Biochemist: The target is ribosomal RNA small subunit methyltransferase G from an Acidobacteriota bacterium: MLAMSAKDTILRLERLAAQSGLQLNGEQAENLRAYLALLARWNSTVNLTSSVDTDSLLKRLIIEPLIAAKVIPGGELSLLDIGSGNGSPAIPIKLFRPNLHLTMVESKTRKSAFLREALRTLDLQDSTVETARWEDLLLRNDLLESMAFVSVRAVSVDSASLNRLQSFLQYEGKMLLFESSGKTKESRSLSPPLVLMETVQLVESLGSRLVVLQKEKVSR

The starting minibinder has 68 residues: LNEAEKRRELEKAMARYDREFEGLEKLYARKFAEAGEENFAAIRQERAEDHEEPYQAFLQALKERREA

Modelled complex:
């Protein structure tokens, strides 16, 4: 990544996307390149990602989020991303779905500073960063039962956390849970009102998947 | 309330919800284990209905703590 030209990075992204059935237009490819360039620059002082520059890293940071974004319809829907870290999956999703109203939650000050710089540099509209633990946001009236989508990486939450995170979803809203294959066990409780809607294979070679849960009102 | 007090009250609300959730899940694990498969759909519906009250109480507790 750091040793590659902008053209080489775009060609690599286009190849990896095509392997997963995605077609990137020129603007999408350039925006993703710019995101990766910003990430590489900041990674020298903030530990945002592994120092290994491999196809597997690009698949995890970029391709998995782009595949997941296909379950989000176009439009001005809200997305709350929990524990946003280096901005994956939220920023690639936002680049693919530019009309989303994105809120990224990251408690680490240096990581949230990177996220704010990414929003500014990529000129991402209708997007904000909350420097907070997500639990403290449960006291925010504007966030309860108001999100169309909540995204989270499964490794970062336990079953109790998932039960509380549903509080951010509007009814019929969806939780997008990013899971790594070899680490995913039935350790999390899928309790009402969350219902499993589908499981989407992300990148076959990584064994990754997206679990889509929907918040349903209990009917009589 | 100051920030530390708000956080403590939030932790209490979350802990109460976790206990009620866990209790229901233990109850329903037993109900599923004792039932034949022909009753699973009814038990799933009952489970969904029983989870509504603890969840709504949790939301109400969050709203009350914001107003305090």
């Amino acid at each position: 990544m750091l040793a590659m030209s902008a053209k080489d990075t775009i060609l690599r992204l286009e190849r990896l996307a095509a392997q997963s059935g995605l077609q990137l237009n020129g603007e999408q490819a350039e925006n993703l390149r710019a995101y990766l360039a910003l990430l590489a620059r900041w990674n020298s002082t903030v530990n945002l990602t592994s120092s290994v520059d491999t196809d597997s890293l690009l698949k995890r940071l970029i391709i998995e989020p782009l595949i997941a974004a296909k379950v989000i319809p176009g439009g001005e829907l809200s997305l709350l991303d929990i524990g946003s870290g280096n901005g994956s999956p939220a920023i690639p999703i936002k680049l693919f779905r530019p009309n989303l109203h994105l809120t990224m939650v990251e408690s680490k000050t240096r990581k949230s500073a990177f996220l704010r710089e990414a929003l500014r540099t990529l000129d991402l509209q209708d997007s904000t960063v909350e420097t907070a633990r997500w639990e403290d946001l449960l006291l925010r009236n504007d966030l309860l039962e108001s999100m169309a989508f909540v995204s989270v990486r499964a490794v970062s939450v336990d079953s109790a956390s998932l039960n509380r995170l549903q509080s951010f979803l509007q009814y019929e809203g969806k939780m997008l849970l990013f899971e790594s294959s070899g680490k995913t066990k039935e350790s999390r409780s899928l309790s009402p009102p969350l219902v499993l809607m589908e499981t989407v294979q992300l990148v076959e070679s990584l064994g990754s998947r997206l679990v889509v849960l929907q918040k349903e009102k209990v009917s009589r | 309330l100051n920030e530390a007090e708000k956080r403590r009250e939030l932790e209490k609300a979350m802990a109460r919800y976790d206990r009620e959730f866990e209790g229901l899940e233990k109850l329903y694990a037993r109900k599923f284990a004792e039932a034949g498969e022909e009753n699973f759909a009814a038990i799933r519906q009952e489970r969904a209905e029983d989870h509504e009250e603890p969840y709504q109480a949790f939301l109400q507790a969050l709203k009350e703590r914001r107003e305090a």

Where does it sit?

Structural biologist: Its first helix lies against target residues Arg133 to Leu139 and around Arg164. Its second reaches the target's Glu145, Pro192, Lys215 and Val218. Every structure and outcome here is computed, with nothing measured in a lab. Each variant is compared with the template, the best design so far.

Biochemist: I can only afford variants that improve binding. Does Tyr55→Ser, in helix 2, qualify?

Structural biologist: Tyr55 hydrogen-bonds to the target's Glu145 and Lys215 and rests against Gln166 and Ser167. Serine doesn't qualify; predicted binding falls sharply. No reliable pose emerges, probably because serine cannot span that surface.

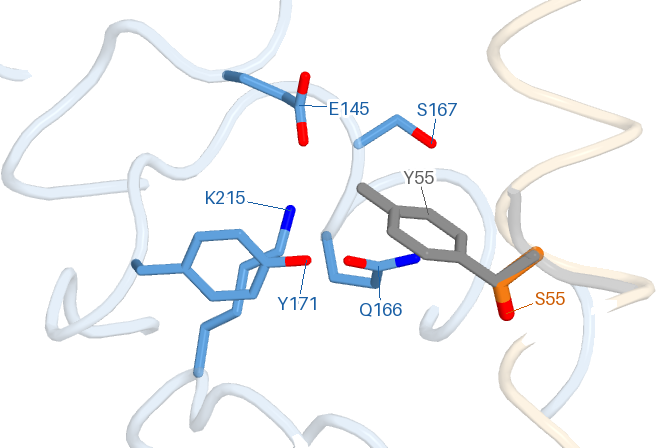
Tyr55→Ser is shown with the old side chain gray, the new orange, and target Glu145, Gln166, Ser167, Tyr171 and Lys215 blue. These views use one predicted model apiece and draw its polar contacts as dashes; the discussion ignores those that don't recur across predictions.

Biochemist: Does Gln56→His/Leu62→Phe hurt or help?

Structural biologist: Gln56 hydrogen-bonds to target Tyr171; Leu62 contacts target Leu138 and Leu144. The pair badly hurts predicted binding, leaving no convincing complex. Phenylalanine may crowd the leucines, but either substitution could be responsible.

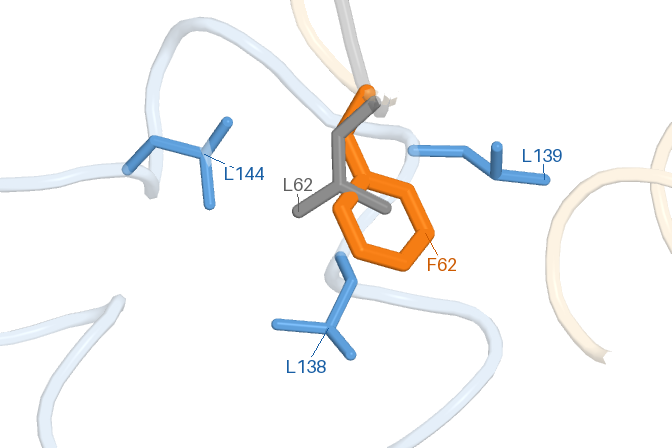
Leu62→Phe appears beside target Leu138, Leu139 and Leu144.

Biochemist: How does Glu11→Gln/Leu59→Asn affect the favourability of binding?

Structural biologist: Glu11, in helix 1, forms a salt bridge with target Arg133, while Leu59 leans on target Glu145. Computed favourability drops steeply, and the placement becomes uncertain. Losing the charge, the nonpolar packing or both could explain it.

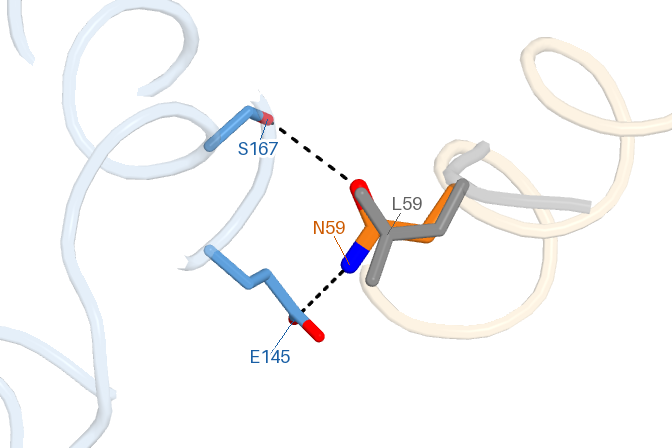
Leu59→Asn appears with target Glu145 and Ser167.

Biochemist: Is Met14→Trp worth paying for?

Structural biologist: Met14 sits among the target's Glu135, Leu138 and Arg164. No, modelled binding is far weaker. Tryptophan keeps those neighbours, but the binder loses contacts elsewhere, including Glu11's salt bridge, suggesting that the bulky ring disturbs the fit.

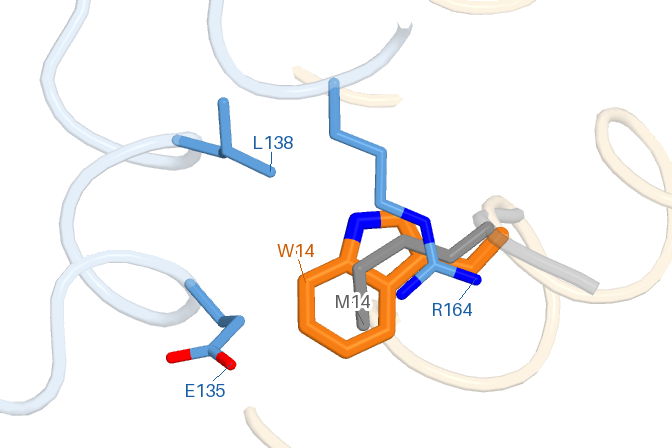
Met14→Trp is drawn among target Glu135, Leu138 and Arg164.

Biochemist: Does Ala48→Ser help or hurt?

Structural biologist: Ala48, in helix 2, touches target Val218. Predicted binding hardly moves. Serine touches both Val218 and target Pro192, and is presumably small enough to fit.

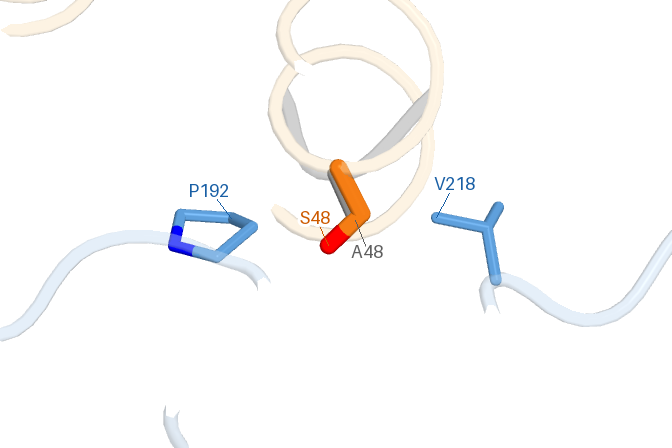
Ala48→Ser appears beside target Pro192 and Val218.

Biochemist: What happens to favourability with Leu10→His/Glu52→Leu?

Structural biologist: Leu10 lies against target Glu135, Leu138 and Leu139; Glu52 grazes target Tyr171 and Val218. Predicted favourability falls a long way. His10 hydrogen-bonds to Glu135's backbone and Leu52 meets Val218, but the binder's Glu11 bridge is among the contacts lost. A polar ring may suit the leucine patch poorly, though neither substitution is isolated.

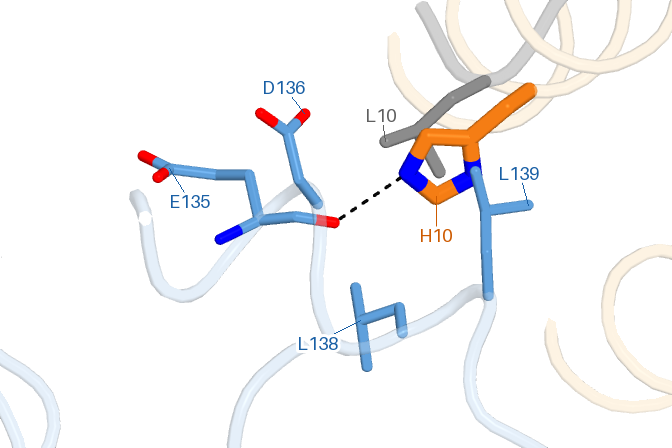
Leu10→His is shown with target Glu135, Asp136, Leu138 and Leu139.

Biochemist: Would Tyr55→Thr make my budget?

Structural biologist: This again replaces the ring reaching target Glu145 and Lys215. It wouldn't; expected binding is much weaker, without a dependable pose. Like serine, threonine offers a hydroxyl but probably lacks the reach and packing surface.

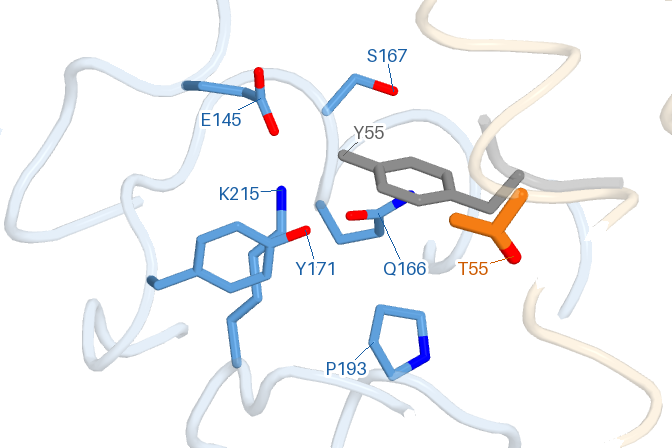
Tyr55→Thr appears with target residues including Glu145, Gln166, Ser167 and Lys215.

Biochemist: Is Tyr17→Thr/Glu52→Asp harmful or helpful?

Structural biologist: Tyr17 contacts the target's Asn163 and Arg164 and hydrogen-bonds to Gln166; Glu52 only brushes the target. Helpful: predicted binding improves, and this becomes the template. Asp52 settles against target Val218, while Thr17 makes no consistent contact and some packing disappears elsewhere. The contacts don't explain the gain.

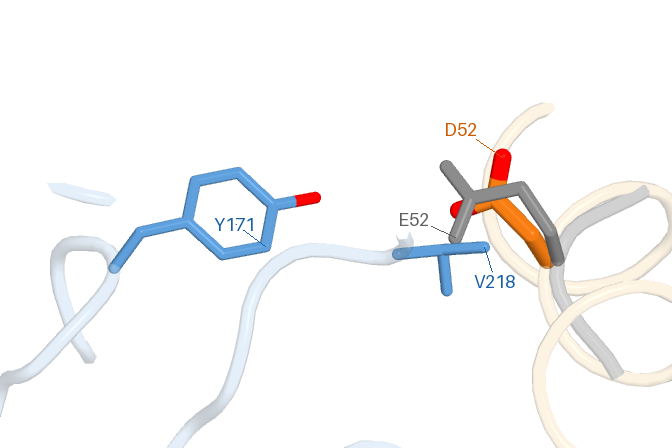
Glu52→Asp is drawn beside target Tyr171 and Val218.

Biochemist: How does favourability respond to Pro54→Val?

Structural biologist: Pro54 lies within helix 2, without a stable target contact. Computed favourability goes up, so Val54 joins Thr17 and Asp52 in the template. Valine has no lasting contact either. Proline lacks the backbone NH that helices use for hydrogen bonding, so replacing it may steady the helix carrying Tyr55.

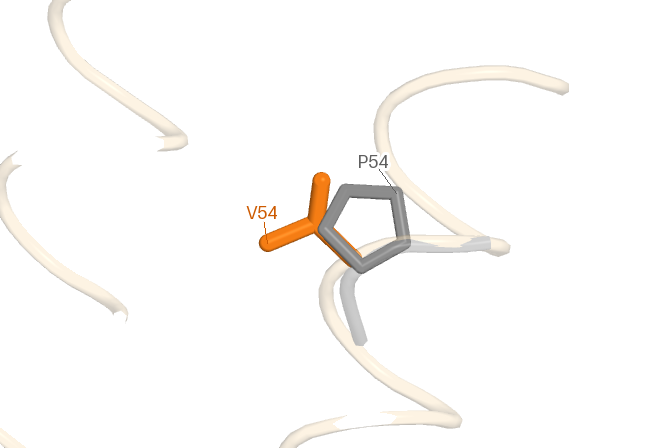
Pro54→Val is shown with no target residue near enough to draw.

Biochemist: Should I spend on Glu25→Lys?

Structural biologist: Glu25, in helix 1, just skims target Ser191. No; predicted binding plummets, and no trustworthy pose remains. So light a contact doesn't explain that, although reversing the charge might upset the wider electrostatics.

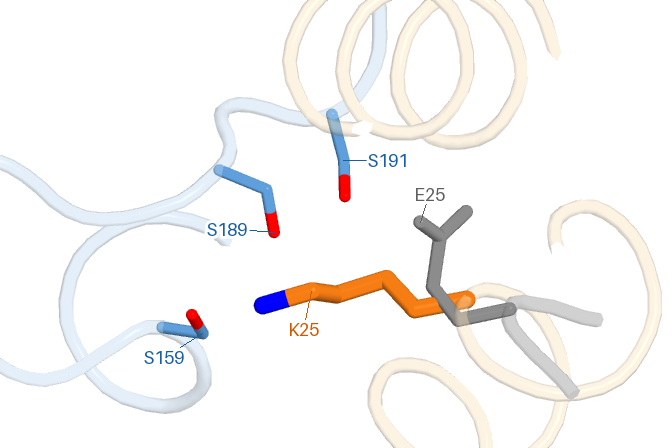
Glu25→Lys is laid onto the template's pose near target Ser159, Ser189 and Ser191.

Biochemist: Does Met14→Asp/Glu25→Thr hurt or help?

Structural biologist: Met14 now rests on target Glu135 and Arg164, with Glu25 still near target Ser191. It hurts modelled binding greatly. The binder shifts, pairing Asp14 with target Arg110 and losing contacts with target Arg133, Leu190 and Pro192. Glu135 may repel the aspartate, but losing the binder's Glu25 could also matter.

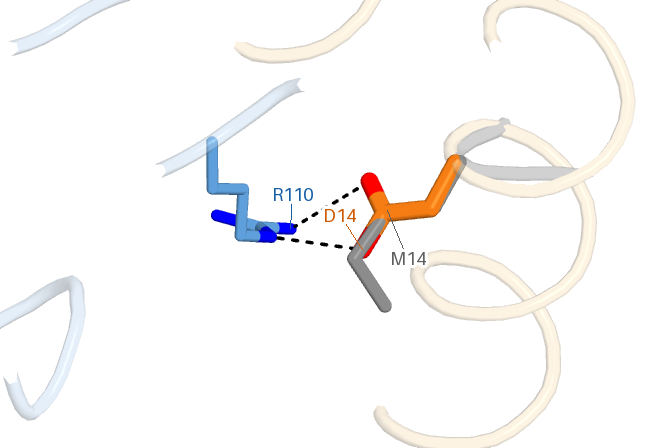
Met14→Asp appears beside target Arg110, with the old binder laid onto the new pose.

Biochemist: Does Phe21→Val make binding more or less favourable?

Structural biologist: Phe21 lies against target Asn163. Predicted favourability is essentially unaffected. Valine only grazes Asn163 and target Ser191, suggesting that the ring contributes little.

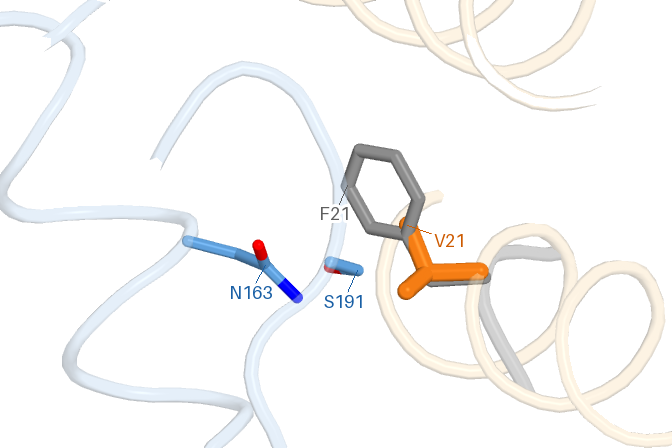
Phe21→Val is shown near target Asn163 and Ser191.

Biochemist: Does Glu49→Asp qualify as an improvement?

Structural biologist: Glu49 leans on target Arg220 in this template. It doesn't; computed binding is flat. The shorter acid just reaches the target's Val218, Ser219 and Arg220, so close packing here seems dispensable.

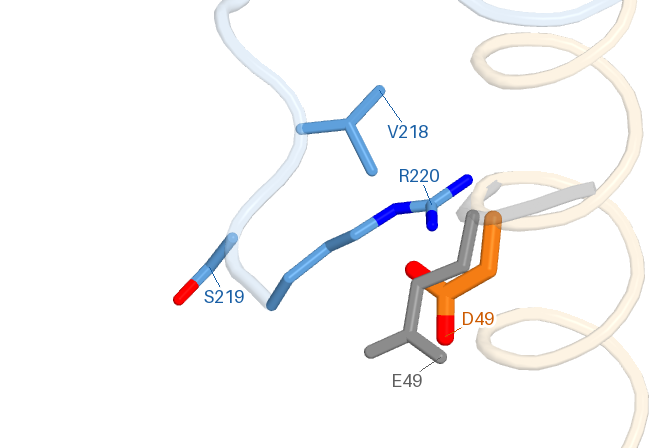
Glu49→Asp appears with target Val218, Ser219 and Arg220.

Biochemist: Does the reversal Asp52→Glu help or hurt?

Structural biologist: Asp52 now contacts target Val218 and forms a salt bridge with target Arg220. Neither, by prediction, so aspartate stays. Glutamate keeps Val218 and trades the bridge for a hydrogen bond to target Tyr171. This points to Thr17 as the source of the earlier paired gain, though Val54 has since changed the background.

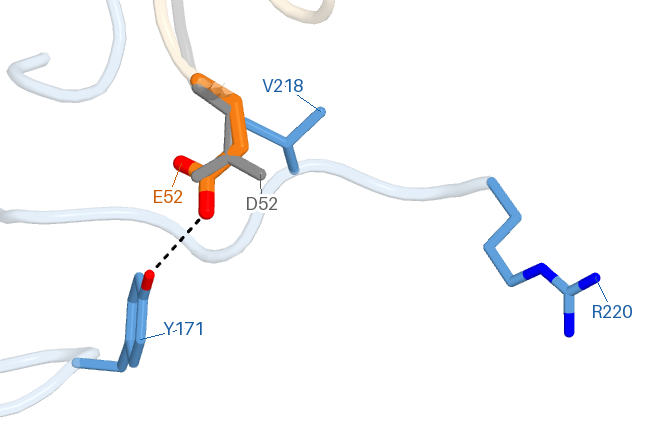
Asp52→Glu is drawn with target Tyr171, Val218 and Arg220.

Biochemist: How is favourability affected by Arg7→Tyr?

Structural biologist: Arg7 forms a salt bridge with target Asp136 but also lies against the positively charged target Arg133. Expected favourability is about the same. Tyrosine rests on the target's Asp136 and Leu139; new packing and reduced repulsion may offset the lost bridge.

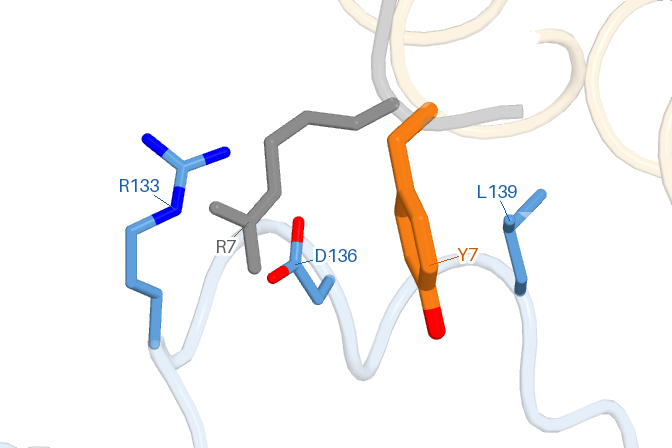
Arg7→Tyr appears beside target Arg133, Asp136 and Leu139.

Biochemist: Would His51→Ser/Arg66→Leu earn its cost?

Structural biologist: His51 touches target Pro192; Arg66 contacts target Leu139 and hydrogen-bonds to target Asn141. No, predicted binding goes down. Both replacements keep those neighbours, but leucine cannot make the side-chain hydrogen bond and serine offers less surface. Either could account for the decline.

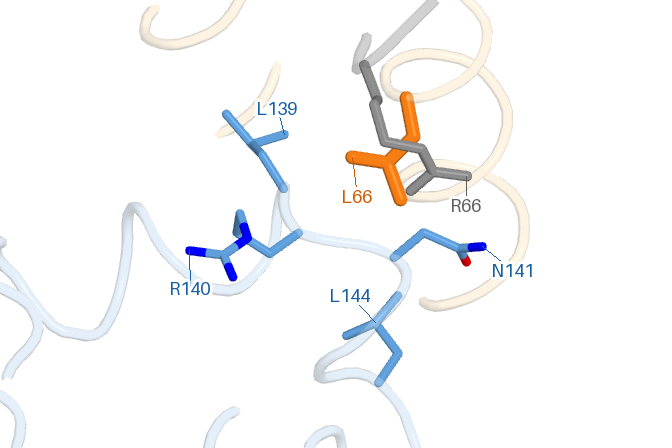
Arg66→Leu is shown with target Leu139, Arg140, Asn141 and Leu144.

Biochemist: Does Asp18→Met hurt or help?

Structural biologist: Asp18, in helix 1, forms a salt bridge with target Arg164. Methionine severely hurts predicted binding and leaves the pose unresolved, probably because a neutral side chain cannot replace that charge pair.

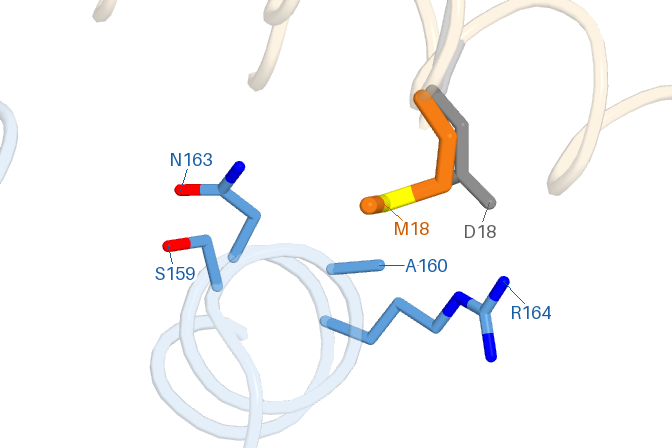
Asp18→Met is laid onto the template's pose near target Ser159, Ala160, Asn163 and Arg164.

Biochemist: Which design comes out best?

Structural biologist: The one carrying Tyr17→Thr/Glu52→Asp/Pro54→Val, predicted to bind far better than the start: LNEAEKRRELEKAMARTDREFEGLEKLYARKFAEAGEENFAAIRQERAEDHDEVYQAFLQALKERREA

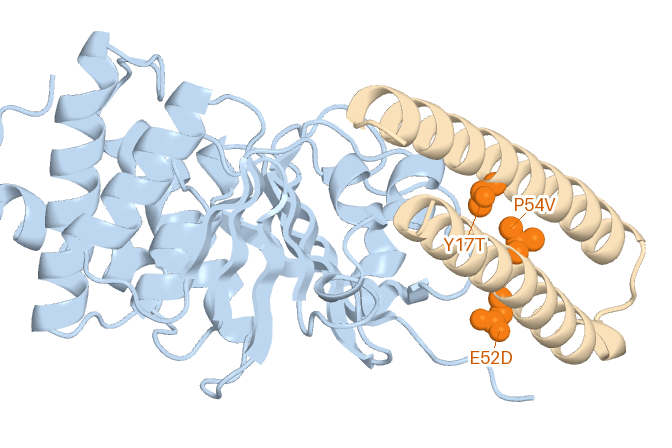
The final complex shows the target pale blue and the binder pale orange, with side chains that differ from the start as orange spheres.

Biochemist: So what does this target want from a binder?

Structural biologist: The predictions most clearly favour tyrosine at binder position 55, reaching target Glu145 and Lys215; aspartate at 18, facing target Arg164; and flexible methionine at 14, between target Glu135 and Arg164. Paired substitutions suggest, less firmly, keeping Glu11 opposite target Arg133, leucines at 10 and 62 against the target's leucine patch, and His51 and Arg66 along helix 2.

They also favour valine over proline at 54 and, probably, threonine over tyrosine at 17, although neither contacts the target consistently. Binder positions 7, 21, 48 and 49 tolerate the alternatives considered, and 52 accepts either acid. The predictions argue against short side chains at 55, tryptophan at 14, lysine at 25, and giving up the negative charge at 18.